Target, a polymerase nucleotidyl transferase domain-containing protein from Rhodococcus (possibly one domain of it): MAAPARSPDSDHLRAVLAARRAEVRRTLAKYGAFDAKLFGSVARGDAGPNSDIDLMVSIEAPEYEQVVSMLGLADELSELLGAKVDVVARGVAKDVVSETAVADMIDV

Starting binder, a nanobody: QLQLVESGGGLVQAGGSMRLSCAASGSFFTIVSGWHRQAPGKQRELVAAISTLDTYADDSVKGRFTISRDNTKNTVYLQMNSLKVEDTAVYYCARFSNAKRAEEYWGQGTQVTVSS

In silico complex, binder last:
């Protein structure tokens, strides 16, 4: 209301994430993921009705374990939240990391 | 016990195509499956991975290799197009438990040889 650029879908998806925060954090920990940040359209406030929840995480493991973990996290968190969740591991997706403004990220 | 059987390897000329298959014997469910490769004298490296929602491909094969899955046959495929000599390696399929990322199941490997 005071921030007219923020979409209702962004507010909704942020609320979905917040309502299940403890379960989200538990799932992240199961995969060894830390420093989780929300990014993308939901974080910027311009999400539409079919937007994904984009999460960026760190995983201290060999690259292949990071890939396996980010894919497994995406599947599990999508089921948990009832919305599509994309997970990007910082050590794997360097182009996404370089293209994402840190100031737009939100702590999970 | 879970067994993974790779097939489809062999000799192919550069620029050609080949499709690898990885069938699982027995009844089990895994959320992430992948293909790795190991060239002589090199470390095993991840080539592609697939979950129920998404796929991943290493930058060296992106756009040329496609991983896919047929759950009714409990089989994972790797379609390899525009093959290069540097793709020559033993290719291994792998399956990973969604509850424990450290539980890894590996096949015996299939040789892919790309000649110029």

The site is largely helical, with target Tyr64, Val67, Val68 and Leu71 forming a hydrophobic patch flanked by acidic Glu65 and Asp75. Mutations always belong to the binder, whose numbering is sequential rather than an antibody scheme. All structures and outcomes here are computed, and none has been tested experimentally.

## Candidate 1

What do p.Thr52Asp, p.Leu53Gly and p.Asp54Gly do in CDR2, where Thr52 hydrogen-bonds to target Asp75, Leu53 rests against it, and Asp54 lies near target Asp86?

They are predicted to destabilize the complex greatly, and no reliable binding arrangement emerges. Repulsion from Asp75 or a loop loosened by glycines could be responsible.

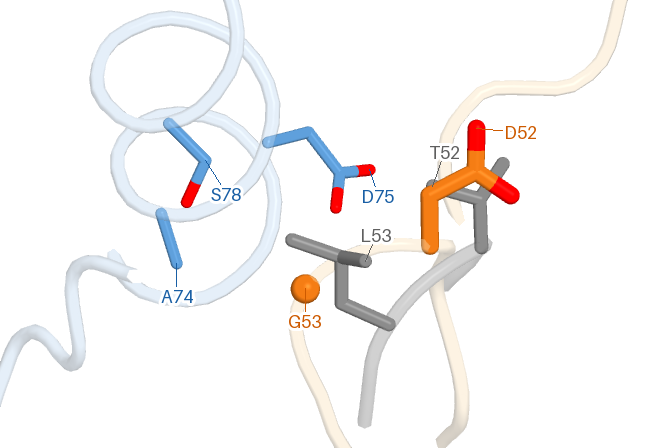
The sites of p.Leu53Gly and p.Thr52Asp, with old side chains gray, new ones orange, and target Ala74, Asp75 and Ser78 blue. In every panel, a dashed line is a polar contact in that particular model; the text goes by what most predictions agree on, which may be fewer bonds.

## Candidate 2

Binder Ser51 touches target Leu71 and hydrogen-bonds to Asp75, while binder Tyr56 hydrogen-bonds to target Glu63 and contacts Val67 and Val92. How do p.Ser51Asp and p.Tyr56Phe fare?

The pair is computed to be highly unfavorable, leaving the binder's placement uncertain. A new carboxylate beside Asp75 is again a suspect, though neither mutation is isolated here.

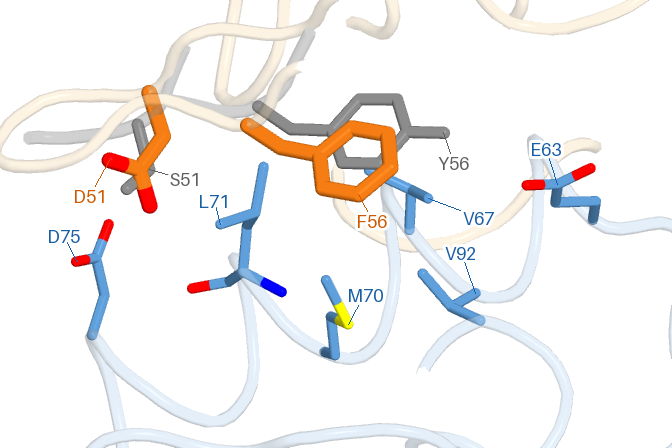
Mutations p.Tyr56Phe and p.Ser51Asp with target Glu63, Val67, Leu71 and Asp75.

## Candidate 3

What happens when p.Phe96Asp replaces the CDR3 ring lying against target Val68?

Binding is predicted to weaken. The aspartate only grazes Val68, probably because a short, charged side chain covers a hydrophobic surface poorly.

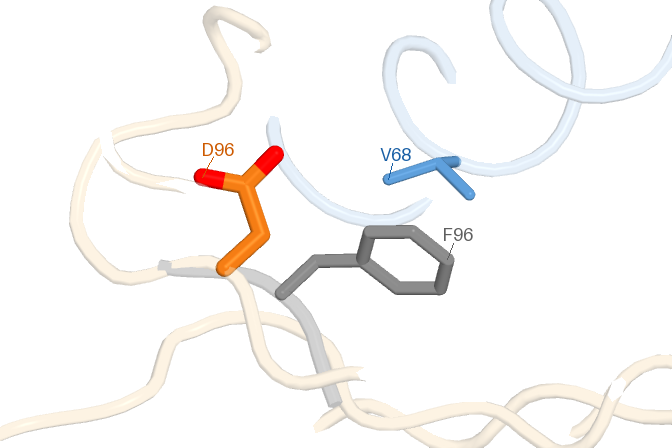
Mutation p.Phe96Asp beside target Val68.

## Candidate 4

In CDR1, Val32 sits against target Val68 and Leu71. How does p.Val32Ile compare?

It is computed to be unfavorable. Isoleucine keeps both contacts, binder Asp54 gains a salt bridge to target Lys84, and binder Glu104 is no longer close to target Glu65. These contacts do not explain the setback.

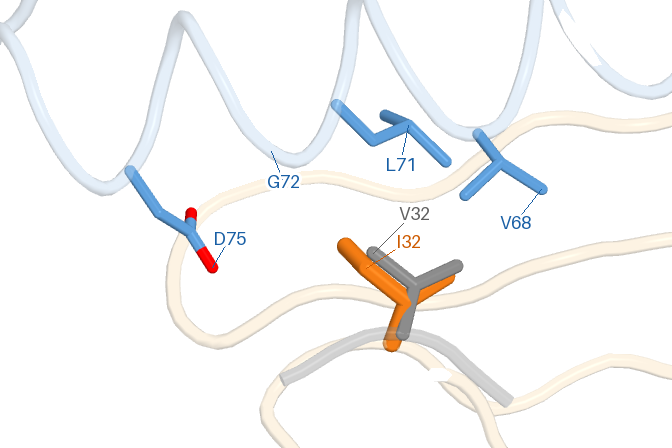
Mutation p.Val32Ile with target Val68 and Leu71.

## Candidate 5

What comes of p.Phe96Tyr, which adds a hydroxyl to the ring touching target Val68?

It is predicted to strengthen binding, and this candidate replaces the starting nanobody as the working design. Tyrosine retains the Val68 contact. Its hydroxyl may suit a partly exposed position, but no new contact accounts for the gain.

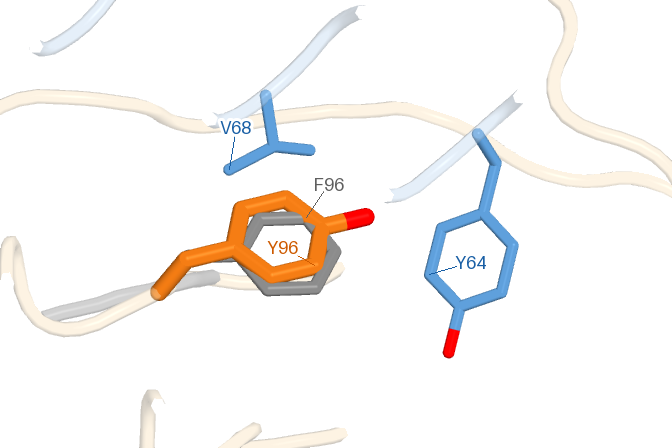
Mutation p.Phe96Tyr with target Tyr64 and Val68.

## Candidate 6

Binder Tyr96 meets target Val68, binder Lys100 touches target Tyr31 and Gly32, and binder Glu104 hydrogen-bonds to target Tyr64 near Glu65. What follows from p.Tyr96Val, p.Lys100Tyr and p.Glu104Asp?

A large destabilization is predicted. Val96 still reaches Val68 and Tyr100 meets target Lys30, but Asp104 loses the hydrogen bond, and binder Ile31 leaves target Asp75 and Glu76. Shorter side chains at 96 and 104 may fit less closely.

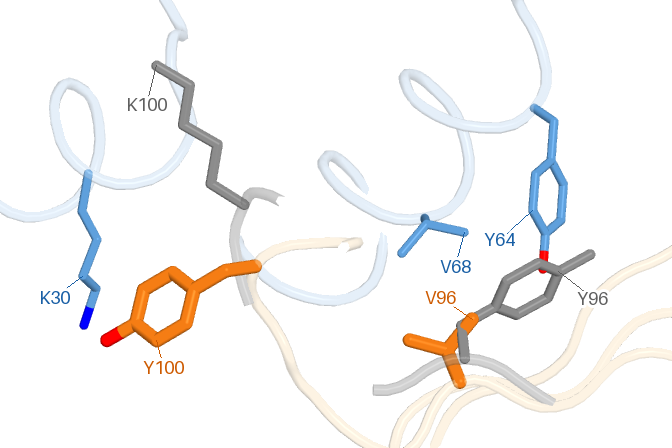
Mutations p.Lys100Tyr and p.Tyr96Val with target Lys30, Tyr64 and Val68, the old binder overlaid on the new pose.

## Candidate 7

Does p.Leu53Ile matter, given that the leucine leans on target Asp75?

Predicted binding is essentially unchanged, so Leu53 stays. Isoleucine touches target Ala74 as well as Asp75, suggesting that either isomer fits.

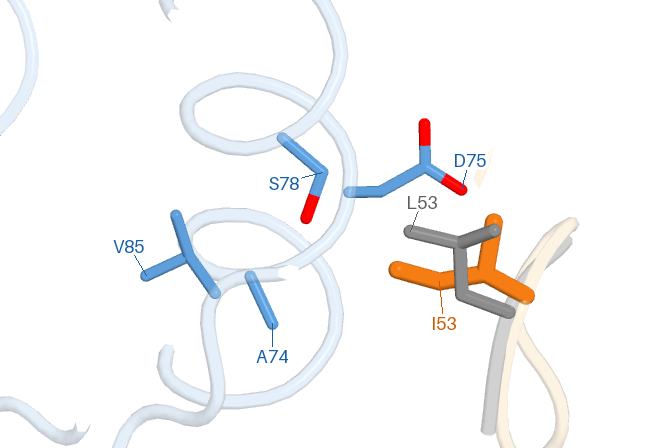
Mutation p.Leu53Ile with target Ala74 and Asp75.

## Candidate 8

Binder Val32, Tyr56 and Tyr96 together cover target Val67, Val68 and Leu71. What is the effect of p.Val32Asn, p.Tyr56Lys and p.Tyr96His?

They are predicted to weaken binding sharply, and the nanobody finds no dependable orientation. More polar side chains probably cost too much to bury against this patch, although their separate effects are unknown.

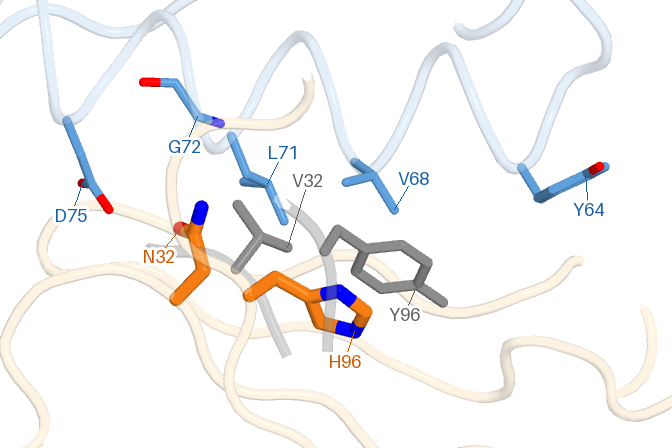
Mutations p.Val32Asn and p.Tyr96His with target Tyr64, Val68 and Leu71.

## Candidate 9

How do p.Val32Ile, p.Thr52Ser and p.Lys100Pro act together? The original residues respectively touch target Val68 and Leu71, hydrogen-bond to Asp75, and contact Tyr31 and Gly32.

The set is computed to be roughly neutral and is not kept. Ile32 and Ser52 preserve those interactions, Pro100 meets target Lys30 and Tyr31, and binder Ile31 and Ser51 lose some packing. The earlier cost of Ile32 may be offset here or depend on its surroundings.

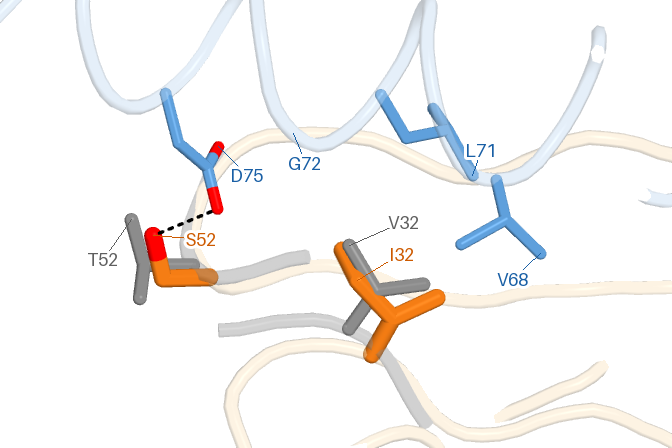
Mutations p.Val32Ile and p.Thr52Ser with target Val68, Leu71 and Asp75.

## Candidate 10

Binder Val32 contacts target Val68 and Leu71, whereas binder Thr55 has no consistent partner. What about p.Val32Ser with p.Thr55Val?

This pair is predicted to destabilize the complex severely, with no trustworthy pose. Lost hydrophobic packing at 32 seems the likelier cause, though Val55 could also disturb CDR2.

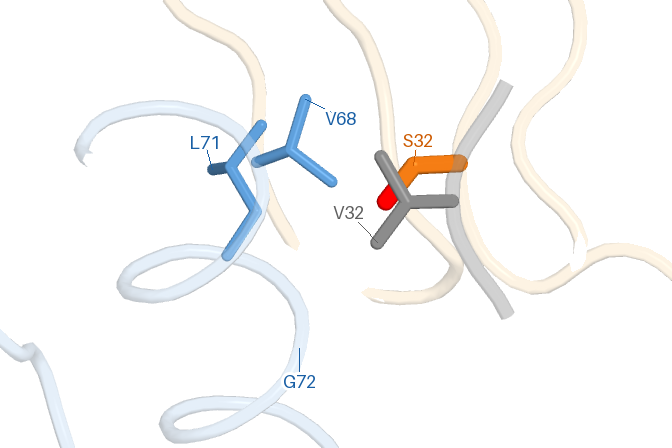
Mutation p.Val32Ser with target Val68, Leu71 and Gly72.

## Candidate 11

In CDR3, Asn98 only brushes target Lys30, and binder Ala102 makes no lasting contact. What do p.Asn98Ile and p.Ala102Leu change?

They are predicted to stabilize the complex, and both enter the working design. Ile98 lies against target Lys30 and Tyr31, while Leu102 reaches target Glu65. Either or both may help by burying more surface, since even charged residues offer nonpolar carbons for packing.

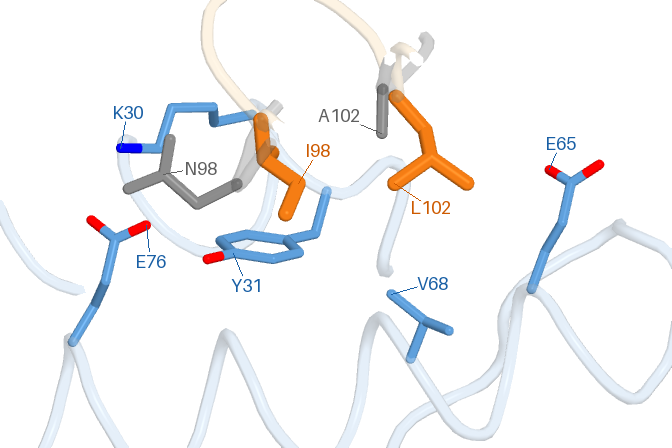
Mutations p.Asn98Ile and p.Ala102Leu with target Lys30, Tyr31 and Glu65.

## Candidate 12

Binder Thr52 hydrogen-bonds to target Asp75, while binder Ile98 and Leu102 cover target Lys30, Tyr31 and Glu65. Where do p.Thr52Lys, p.Ile98Trp and p.Leu102Tyr lead?

The combination is computed to be favorable, and all three are carried forward. Lys52 keeps the backbone hydrogen bond to Asp75 and trades the side-chain one for a salt bridge with target Glu79. Trp98 spans target Lys30, Tyr31, Val68 and Ser69, and Tyr102 stays on Glu65. Complementary charge and broader packing plausibly both contribute.

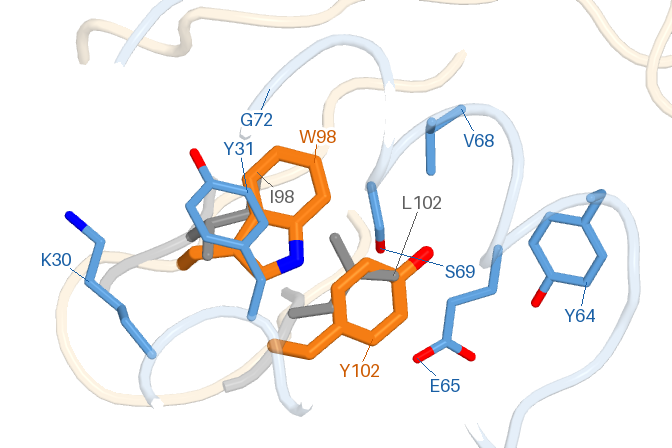
Mutations p.Ile98Trp and p.Leu102Tyr with target Lys30, Tyr31, Glu65, Val68 and Ser69.

## Candidate 13

Binder Leu53 meets target Asp75 through packing and a backbone hydrogen bond, and binder Trp98 covers target Lys30, Tyr31, Val68 and Ser69. What results from p.Leu53His and p.Trp98Ser?

Much weaker binding is predicted. His53 keeps both interactions, but Ser98 merely skims target Lys30, Tyr31 and Glu76, which points to the missing indole ring as the likely cause.

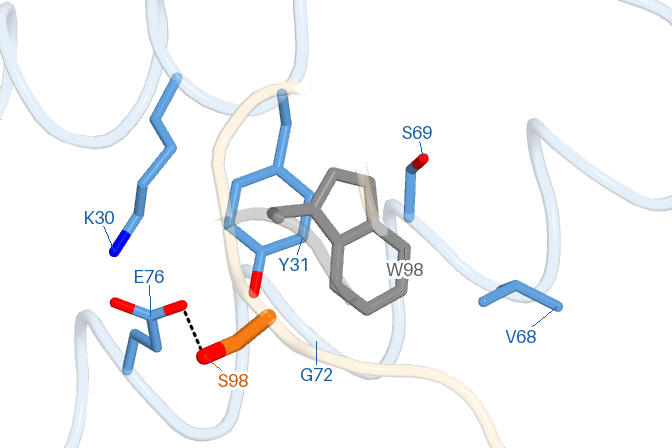
Mutation p.Trp98Ser with target Lys30, Tyr31, Val68 and Ser69.

## Candidate 14

With binder Tyr56 against target Val67 and binder Ala99 scarcely reaching target Lys30, how do p.Tyr56Phe and p.Ala99Ser perform?

Computed stability stays about level, and neither is adopted. Phe56 still contacts Val67, while Ser99 has no regular partner, so apparently little is lost.

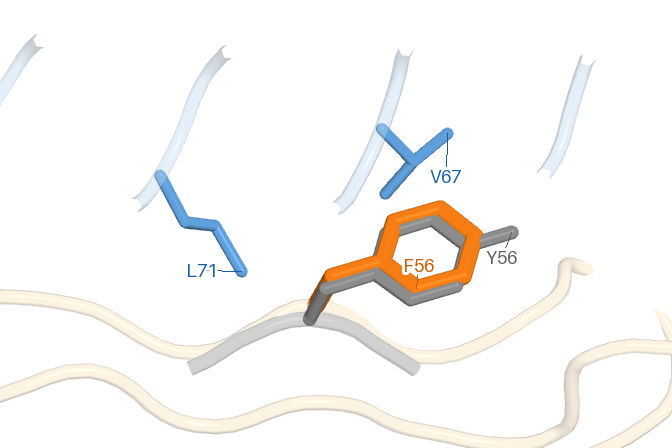
Mutation p.Tyr56Phe with target Val67 and Leu71.

## Candidate 15

What does p.Tyr56Phe do alone to the ring resting on target Val67?

It is predicted to leave binding much as it was, and Tyr56 remains. The contact persists, so the hydroxyl seems dispensable here. This casts suspicion on p.Ser51Asp in candidate 2, although Tyr56 then also had a hydrogen bond to lose.

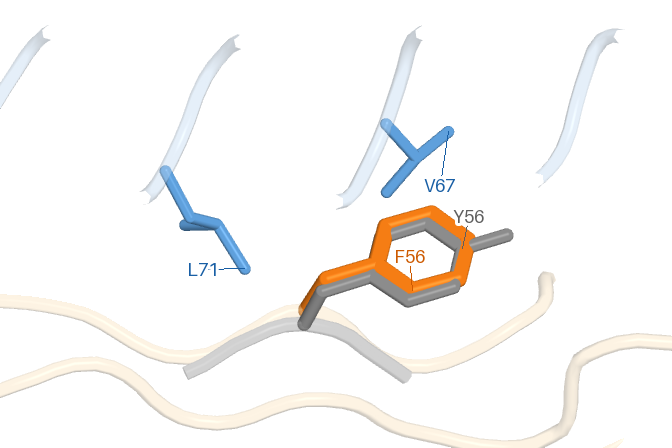
Mutation p.Tyr56Phe beside target Val67 and Leu71.

## Candidate 16

Binder Val32 and Tyr56 cover target Val67, Val68 and Leu71, and binder Trp98 extends across target Lys30, Tyr31, Val68 and Ser69. What happens with p.Val32Tyr, p.Tyr56Trp and p.Trp98Gln?

Together they are computed to be strongly unfavorable. The binder shifts, with Tyr32 hydrogen-bonding to target Asp75, Trp56 remaining on Val67, and Gln98 holding no stable contact. Binder Asp58 also approaches the like-charged target Glu63. Lost packing at 32 and 98 is a plausible explanation.

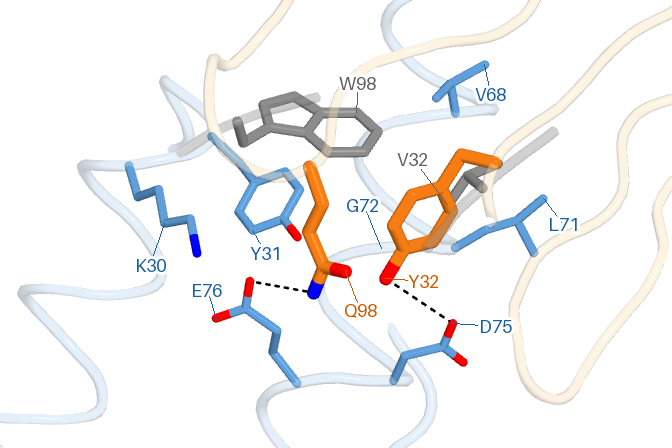
Mutations p.Val32Tyr and p.Trp98Gln with target Lys30, Tyr31, Val68, Leu71 and Asp75.

## The resulting design

The best design overall is candidate 12: QLQLVESGGGLVQAGGSMRLSCAASGSFFTIVSGWHRQAPGKQRELVAAISKLDTYADDSVKGRFTISRDNTKNTVYLQMNSLKVEDTAVYYCARYSWAKRYEEYWGQGTQVTVSS

It carries p.Thr52Lys, p.Phe96Tyr, p.Asn98Trp and p.Ala102Tyr, and is predicted to bind far more strongly than the starting nanobody, with a confidently modelled interface.

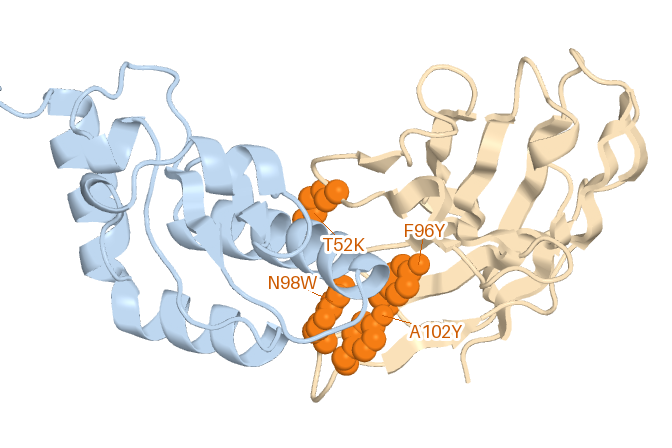
The whole final complex, with the target pale blue, the binder pale orange, and side chains that differ from the start as orange spheres.

## What does this target want from a binder?

The predictions favor hydrophobic cover for target Val67, Val68 and Leu71, supplied by a compact valine at binder position 32, tyrosine or phenylalanine at 56, and preferably tyrosine at 96. Binder His36 and Leu46, never varied, rest against target Tyr64, to which binder Glu104 hydrogen-bonds. Larger side chains in CDR3 extend the interface, with Trp98 reaching target Lys30 and Tyr31 and binder Tyr102 meeting target Glu65, though their support comes from combined mutations.

In CDR2, they favor hydrogen bonds to target Asp75 from Ser51 and the backbone at 52 and 53, leucine or isoleucine at 53, and a lysine at 52 facing target Glu79. They disfavor aspartate at 96, along with combinations that put acids at 51 or 52, glycines at 53 and 54, polar or bulky residues at 32, smaller polar residues at 98, or shorter side chains at both 96 and 104.